Engineer: What surface does this minibinder cover on the putative tyrosine-protein phosphatase OCA1?

Analyst: It lies across the N-terminal loop, a neighboring helix and a patch of loops bearing arginine and lysine. All structures and binding effects here are computed, with nothing measured.

Engineer: The target sequence is MNYQNLIPPINFGYVEENLYRFGQPNELNFPFVEKLGIKTILWLALEEPNQKFLNFIDDQEIQFYHLGAGQNSSTDPITEETIVDSLNIILDVTKYPLAIVCNVGRHQTGTLVGCLRKLQGWNLSSIFDEYRRFAGPKVRLSNEQFIELFDTDLVSIPLDPPKWIYR

The 79-residue starting binder, our first baseline, is DEDEFEKFAARFLERYGPEIFDFPPDSVPPDFLEQMKLQYQQMDDDDDDDDDDDEDAIFEFIGRQFMDALAISRRMAAQ

Here is the predicted structure of the unmutated complex.
Amino acid sequence: MNYQNLIPPINFGYVEENLYRFGQPNELNFPFVEKLGIKTILWLALEEPNQKFLNFIDDQEIQFYHLGAGQNSSTDPITEETIVDSLNIILDVTKYPLAIVCNVGRHQTGTLVGCLRKLQGWNLSSIFDEYRRFAGPKVRLSNEQFIELFDTDLVSIPLDPPKWIYR
Amino acid sequence: DEDEFEKFAARFLERYGPEIFDFPPDSVPPDFLEQMKLQYQQMDDDDDDDDDDDEDAIFEFIGRQFMDALAISRRMAAQ
């Protein structure tokens, strides 16, 4: 054990190089998250993060996008507009390292990552396997239907995208 | 609830304790146990709630996530 405990946030995962996913970190997780060197956070929940996480974001000078603020209510599914706006940021290499975060890192985060995998050309069974791995035993079929029906033509691939986009 | 978490933690240590303590004791840092408690509470507070969840499936999900987090923590500490 080193002099510092490095405890990942709940539901932490690696999406691609320098692209992470997780649920809202607490103070125990801040040393771990600091070590990731995050430059940009996509926050997908309707409500703001708690004050301690907001203070951490400010202290680390992380660029913060509250993309979930456009939802009509906390019970509504994530919108197509939010997914497209999020993917446009994910495709911008100047935003990296980048983290995709919601309250628990399951359904909102999983829907966005699922749509990213569809953009990358993954088959649906692989997309749903990844979604279910992070969502846990209570799968939301509406989110899987959203991913299946998401029109990837809504997203314009920039001239210099992340190198992993077509692997 | 505190009592429900204590039952969860006892079950967790019975199921995963041998893997955590391969040099017999006791090397789960206290901060990891506190995070497991918070994670358990956050999973229970998920408001997608009209379905009675399989408690065994939730237990296995949280347990596997905890074991993954411990492995990640150990690898990062070695860097």

What happens with D47G and D50T, in the binder's acidic loop?

Analyst: The mutant is computed to be about level with the baseline, which stays. The aspartates only graze target R140 and K138, and their replacements make no lasting contact, so there seems little to lose.

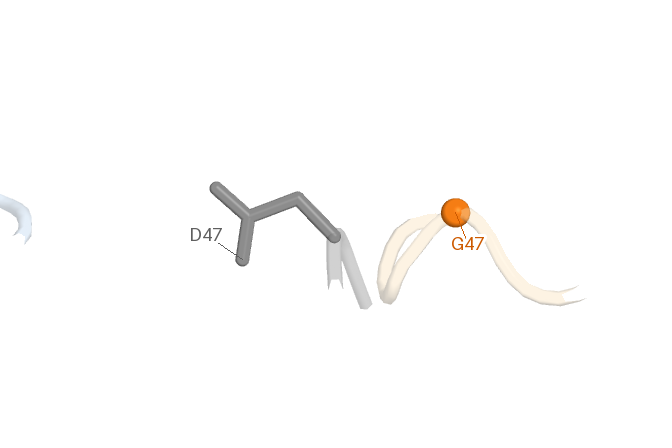
D47G, with the old binder laid onto the new pose and no target residue near enough to draw; close-ups show old side chains gray, new ones orange and target residues blue. Dashes in these pictures mark polar contacts in a single prediction; the text counts only contacts that most of the models share.

Engineer: And D46E, ending helix 2, with D48A in the loop?

Analyst: In silico it makes little difference, so neither is kept. The longer E46 preserves the salt bridge to target R106 and reaches target V104. A48 loses a backbone hydrogen bond to target K138, which the pair tolerates.

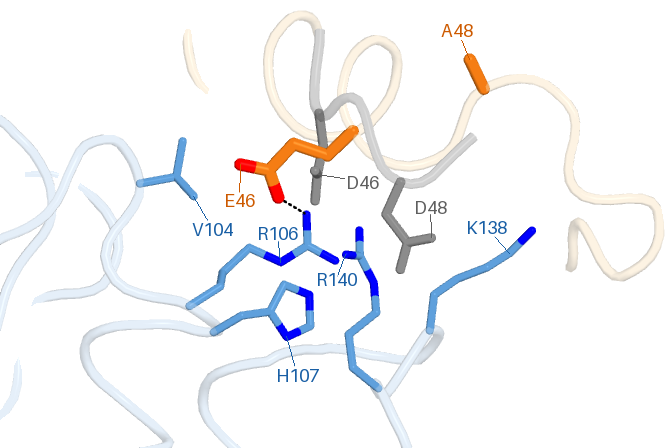
D46E and D48A with target V104, R106, K138 and R140.

Engineer: What about E34I and D46H, both in helix 2?

Analyst: This is another computed tie, leaving the baseline in place. I34 rests against target L28 as the glutamate does. H46 trades the salt bridge with target R106 for a hydrogen bond to target R140, and binder M76 gains a backbone hydrogen bond to target K35. The bridge appears replaceable.

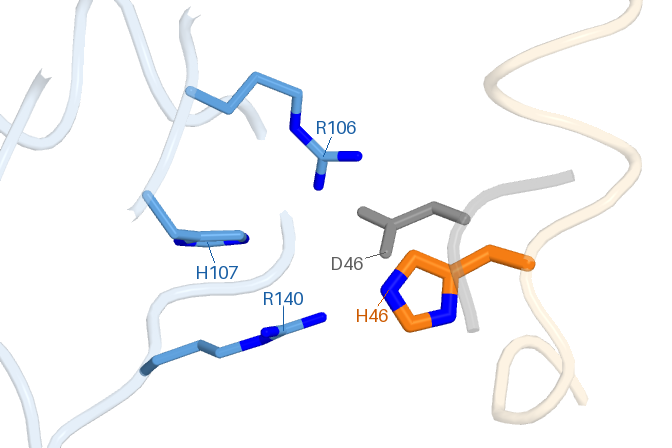
D46H with target R106, H107 and R140.

Engineer: How does F61V, in helix 3, fare?

Analyst: It underperforms badly in silico and is dropped. Binder F61 lies over target F134, A135, G136 and P137, whereas the mutant cannot be placed reliably. A broad ring can cover the flat backbone around a glycine and a proline, and valine is probably too short. As a lone change, it marks F61 as a predicted anchor.

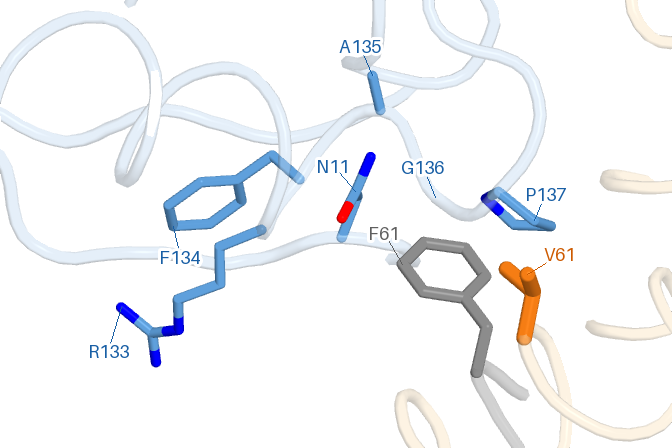
F61V with target N11 and the stretch from R133 to P137.

Engineer: Next, D51G in the acidic loop and A69D in helix 3?

Analyst: The pair is computed to be favorable and becomes the baseline. Position 51 has no persistent contact either way, and D69 sits against target P8 as alanine does. Binder M43, D49 and I72 gain contacts with target P137, K138 and Y14, respectively. Glycine may let the loop settle differently, but neither change can be credited alone.

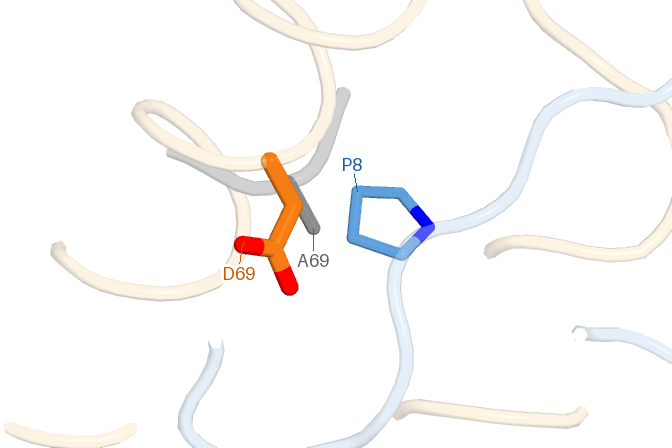
A69D with target P8.

Engineer: What do A57L and S73E do in helix 3?

Analyst: They are computed to be strongly unfavorable, and both are discarded. In the starting design A57 meets target P137, and S73 hydrogen-bonds to the backbone of target L6. The mutant has no trustworthy placement. Both changes enlarge small side chains facing the target, so crowding at either is plausible.

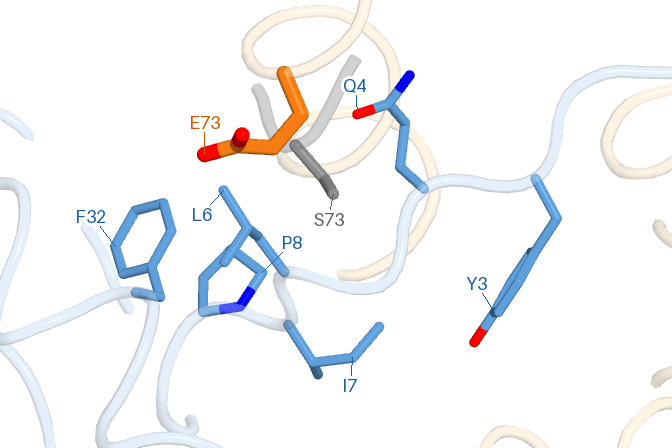
S73E with target Y3, Q4, L6, I7, P8 and F32.

Engineer: And S27M, in the loop before helix 2, with Q65S in helix 3?

Analyst: This mutant underperforms in silico and is set aside. M27 makes fuller contact with target Y3 than serine does. But Q65 both touches and hydrogen-bonds to target N11, while S65 only brushes it and target I10. Binder Q35 and L38 gain target N26, and binder M43 loses target P137. Serine's short reach is the likeliest cost, though it is not isolated.

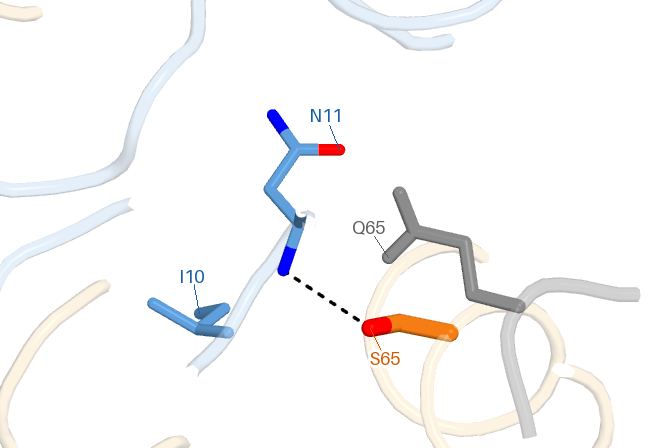
Q65S with target I10 and N11.

Engineer: What does F32W do in the binder's helix 2?

Analyst: It outperforms the baseline by a wide margin in silico and takes its place. Phenylalanine touches target I7 and P8. Tryptophan keeps both, extends to target Q4 and hydrogen-bonds to its backbone. Binder D22 and P29 also engage target Y3 and Q4, though a few contacts fade elsewhere. The indole offers more surface and an NH donor, which probably suits a hydrophobic loop with exposed backbone.

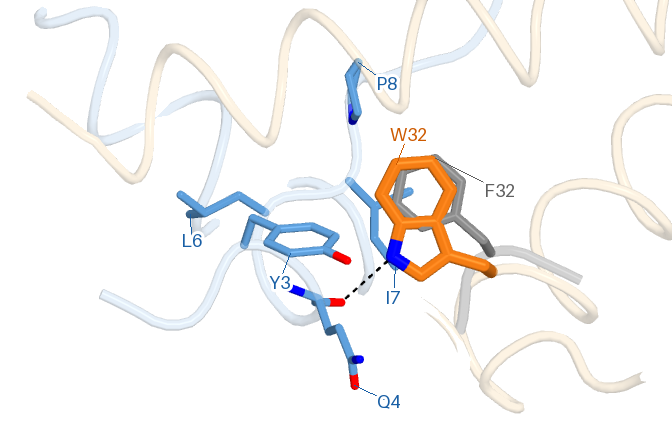
Binder F32W with target Y3, Q4, L6, I7 and P8.

Engineer: How about D53E in the acidic loop and S73T in helix 3?

Analyst: The computed effect is heavily unfavorable, so the baseline holds. E53 loses aspartate's salt bridge to target K138. S73 hydrogen-bonds to the backbones of target Y3 and L6, while T73 keeps only the L6 bond and leans on Y3. Binder P29 and W32 stop packing against target Q4. Threonine's extra methyl may displace the target's loop, though D53E could contribute.

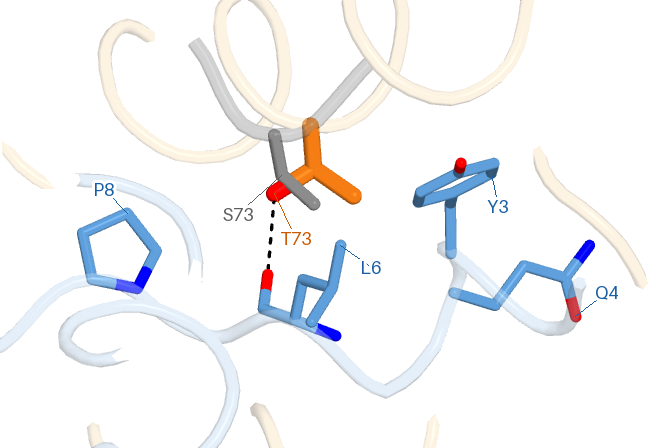
S73T with target Y3, Q4, L6 and P8.

Engineer: And the helix 3 neighbors D69T and L70M?

Analyst: Together they underperform in silico and are not kept. Position 69 still touches target P8, and position 70 target Y3, so their own contacts do not explain it. Elsewhere, binder D22 loses its packing with target Y3, and F61 with target A135. Threonine is a poor helix former, which might matter.

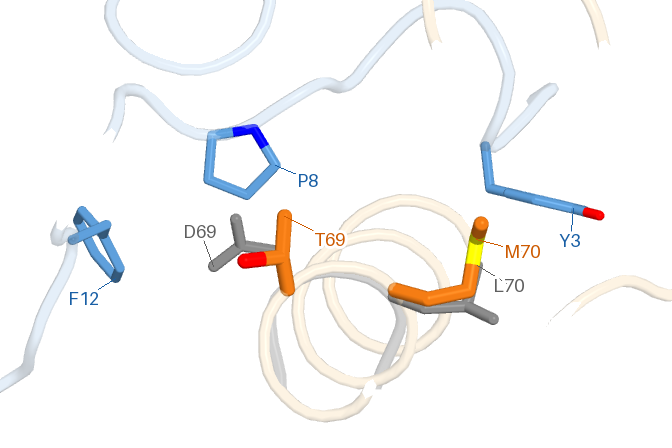
D69T and L70M with target Y3, P8 and F12.

Engineer: What if D46E is paired with D53V?

Analyst: The computed result is essentially unchanged, as is the baseline. E46 again holds the salt bridge to target R106. V53 swaps the bridge to target K138 for nonpolar contact with that lysine. This suggests position 53 needs no charge, and points suspicion toward S73T in the D53E mutant.

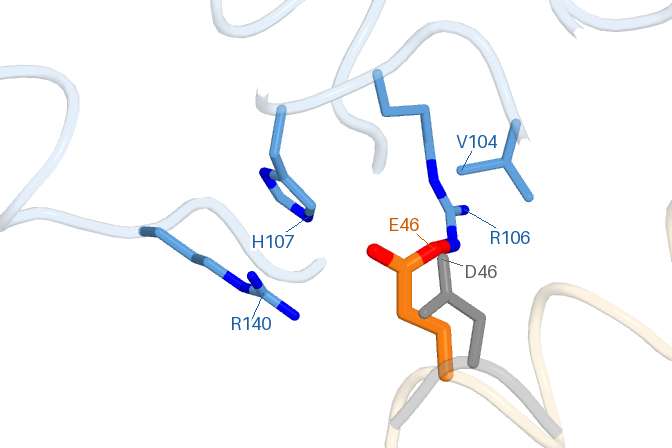
D46E with target V104, R106, H107 and R140.

Engineer: Now P24F, in the loop after helix 1, with S73A?

Analyst: This mutant outperforms the baseline in silico, and both changes carry forward. Proline has no regular partner, whereas F24 lies against target Y3. Binder F23 gains a backbone hydrogen bond to that tyrosine as D22 lets go. A73 gives up serine's hydrogen bonds but still touches target L6. Aromatic packing and a small, helix-friendly alanine could each help. The hydroxyl looks dispensable here.

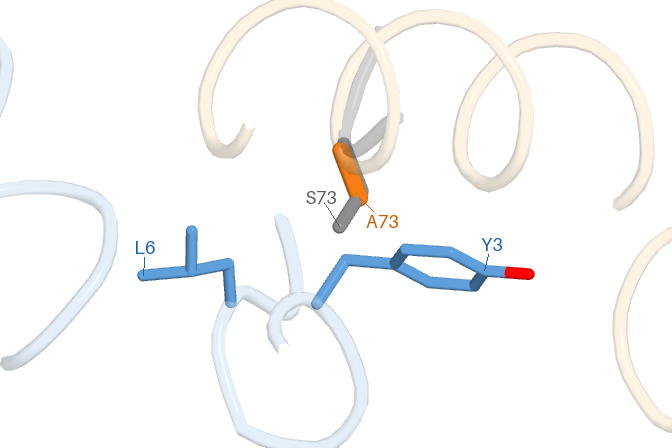
S73A with target Y3 and L6.

Engineer: What comes of P29G and D47N, in the loops flanking helix 2?

Analyst: They are computed to be very unfavorable and are rejected. In the baseline, P29 rests on target Q4 and D47 has no stable partner. The mutant's position on the target is too uncertain to read. Since position 47 tolerates glycine in another mutant, I suspect P29G, which removes a contact and loosens the backbone near binder W32.

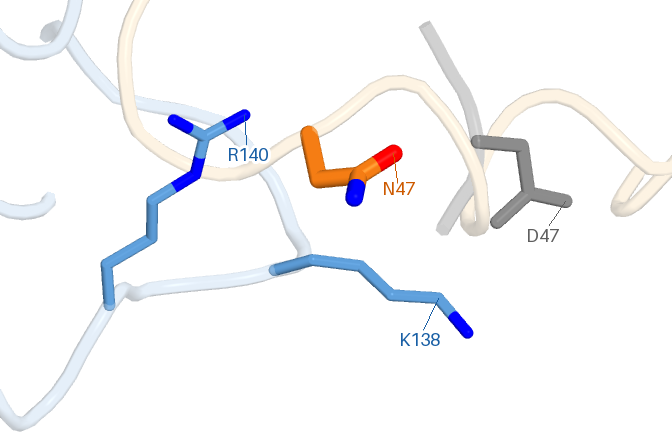
D47N with target K138 and R140, the mutant laid onto the earlier design's pose.

Engineer: And F23Y in helix 1 with M43L in helix 2?

Analyst: The mutant roughly matches the baseline in silico and does not replace it. Y23 keeps phenylalanine's packing and backbone hydrogen bond with target Y3. L43 leaves target P137 and only skims target R106 and K138, while binder M76 picks up target L6. Methionine's contact there seems not to be decisive.

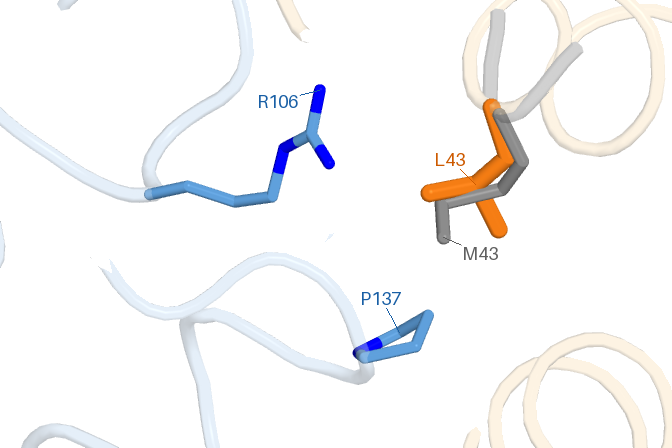
M43L with target R106 and P137.

Engineer: What about F23W with I72G in helix 3?

Analyst: That combination is computed to be unfavorable, and the baseline stands. W23 retains both interactions with target Y3. I72 nestles among target F12, Y14 and F32, but glycine only grazes the last. Emptying that aromatic patch and weakening the helix probably explain the decline, although F23W is not tested separately.

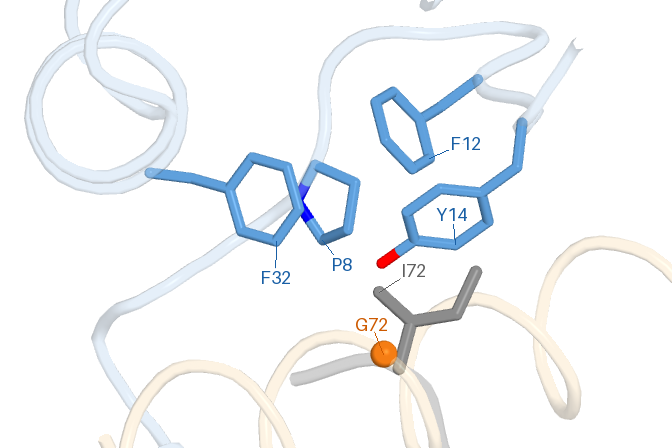
I72G with target P8, F12, Y14 and F32.

Engineer: And D46K with G51E?

Analyst: In silico it underperforms severely, so neither is adopted. K46 loses the salt bridge to target R106 and finds no other partner, while position 51 stays out of contact. Binder F23 and F24 shift from target Y3 to I7, suggesting a changed pose. As histidine is tolerated at 46, repulsion from the basic patch is a likelier cause than the lost bridge alone. Losing glycine's flexibility may also count.

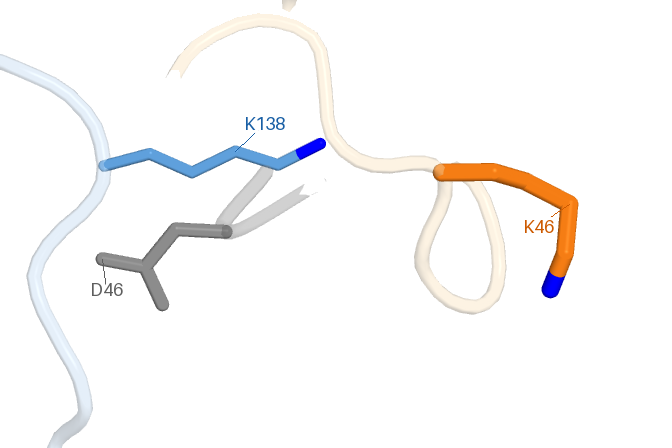
D46K with target K138, the old binder laid onto the new pose.

Engineer: Which design comes out best overall?

Analyst: The one carrying P24F, F32W, D51G, A69D and S73A. It far outperforms the start in silico, with a confidently predicted interface. Its sequence is DEDEFEKFAARFLERYGPEIFDFFPDSVPPDWLEQMKLQYQQMDDDDDDDGDDDEDAIFEFIGRQFMDDLAIARRMAAQ

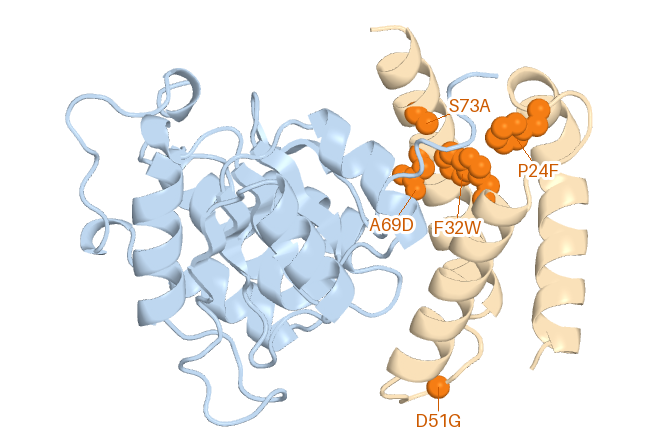
The final complex, with the target pale blue, the binder pale orange and side chains that differ from the start as orange spheres.

Engineer: So what does this target want from a binder?

Analyst: The predictions most clearly favor two aromatic anchors: binder F61 over target F134 to P137, and binder W32 against target I7 and P8, bonded to the Q4 backbone. Paired changes give more tentative support to aromatics at binder 23 and 24 around target Y3, a hydrophobic I72 in the aromatic patch, a long polar Q65 reaching target N11, and a rigid P29. They also favor small side chains at binder 57 and 73, and G51 together with D69.

At the basic patch, binder 46 accepts aspartate, glutamate or histidine, and several loop aspartates appear replaceable. The predictions argue against shrinking 61 and, less certainly, against shortening 65 or 72, putting glycine at 29, crowding 57 or 73, or placing lysine at 46 near the target's positive charges.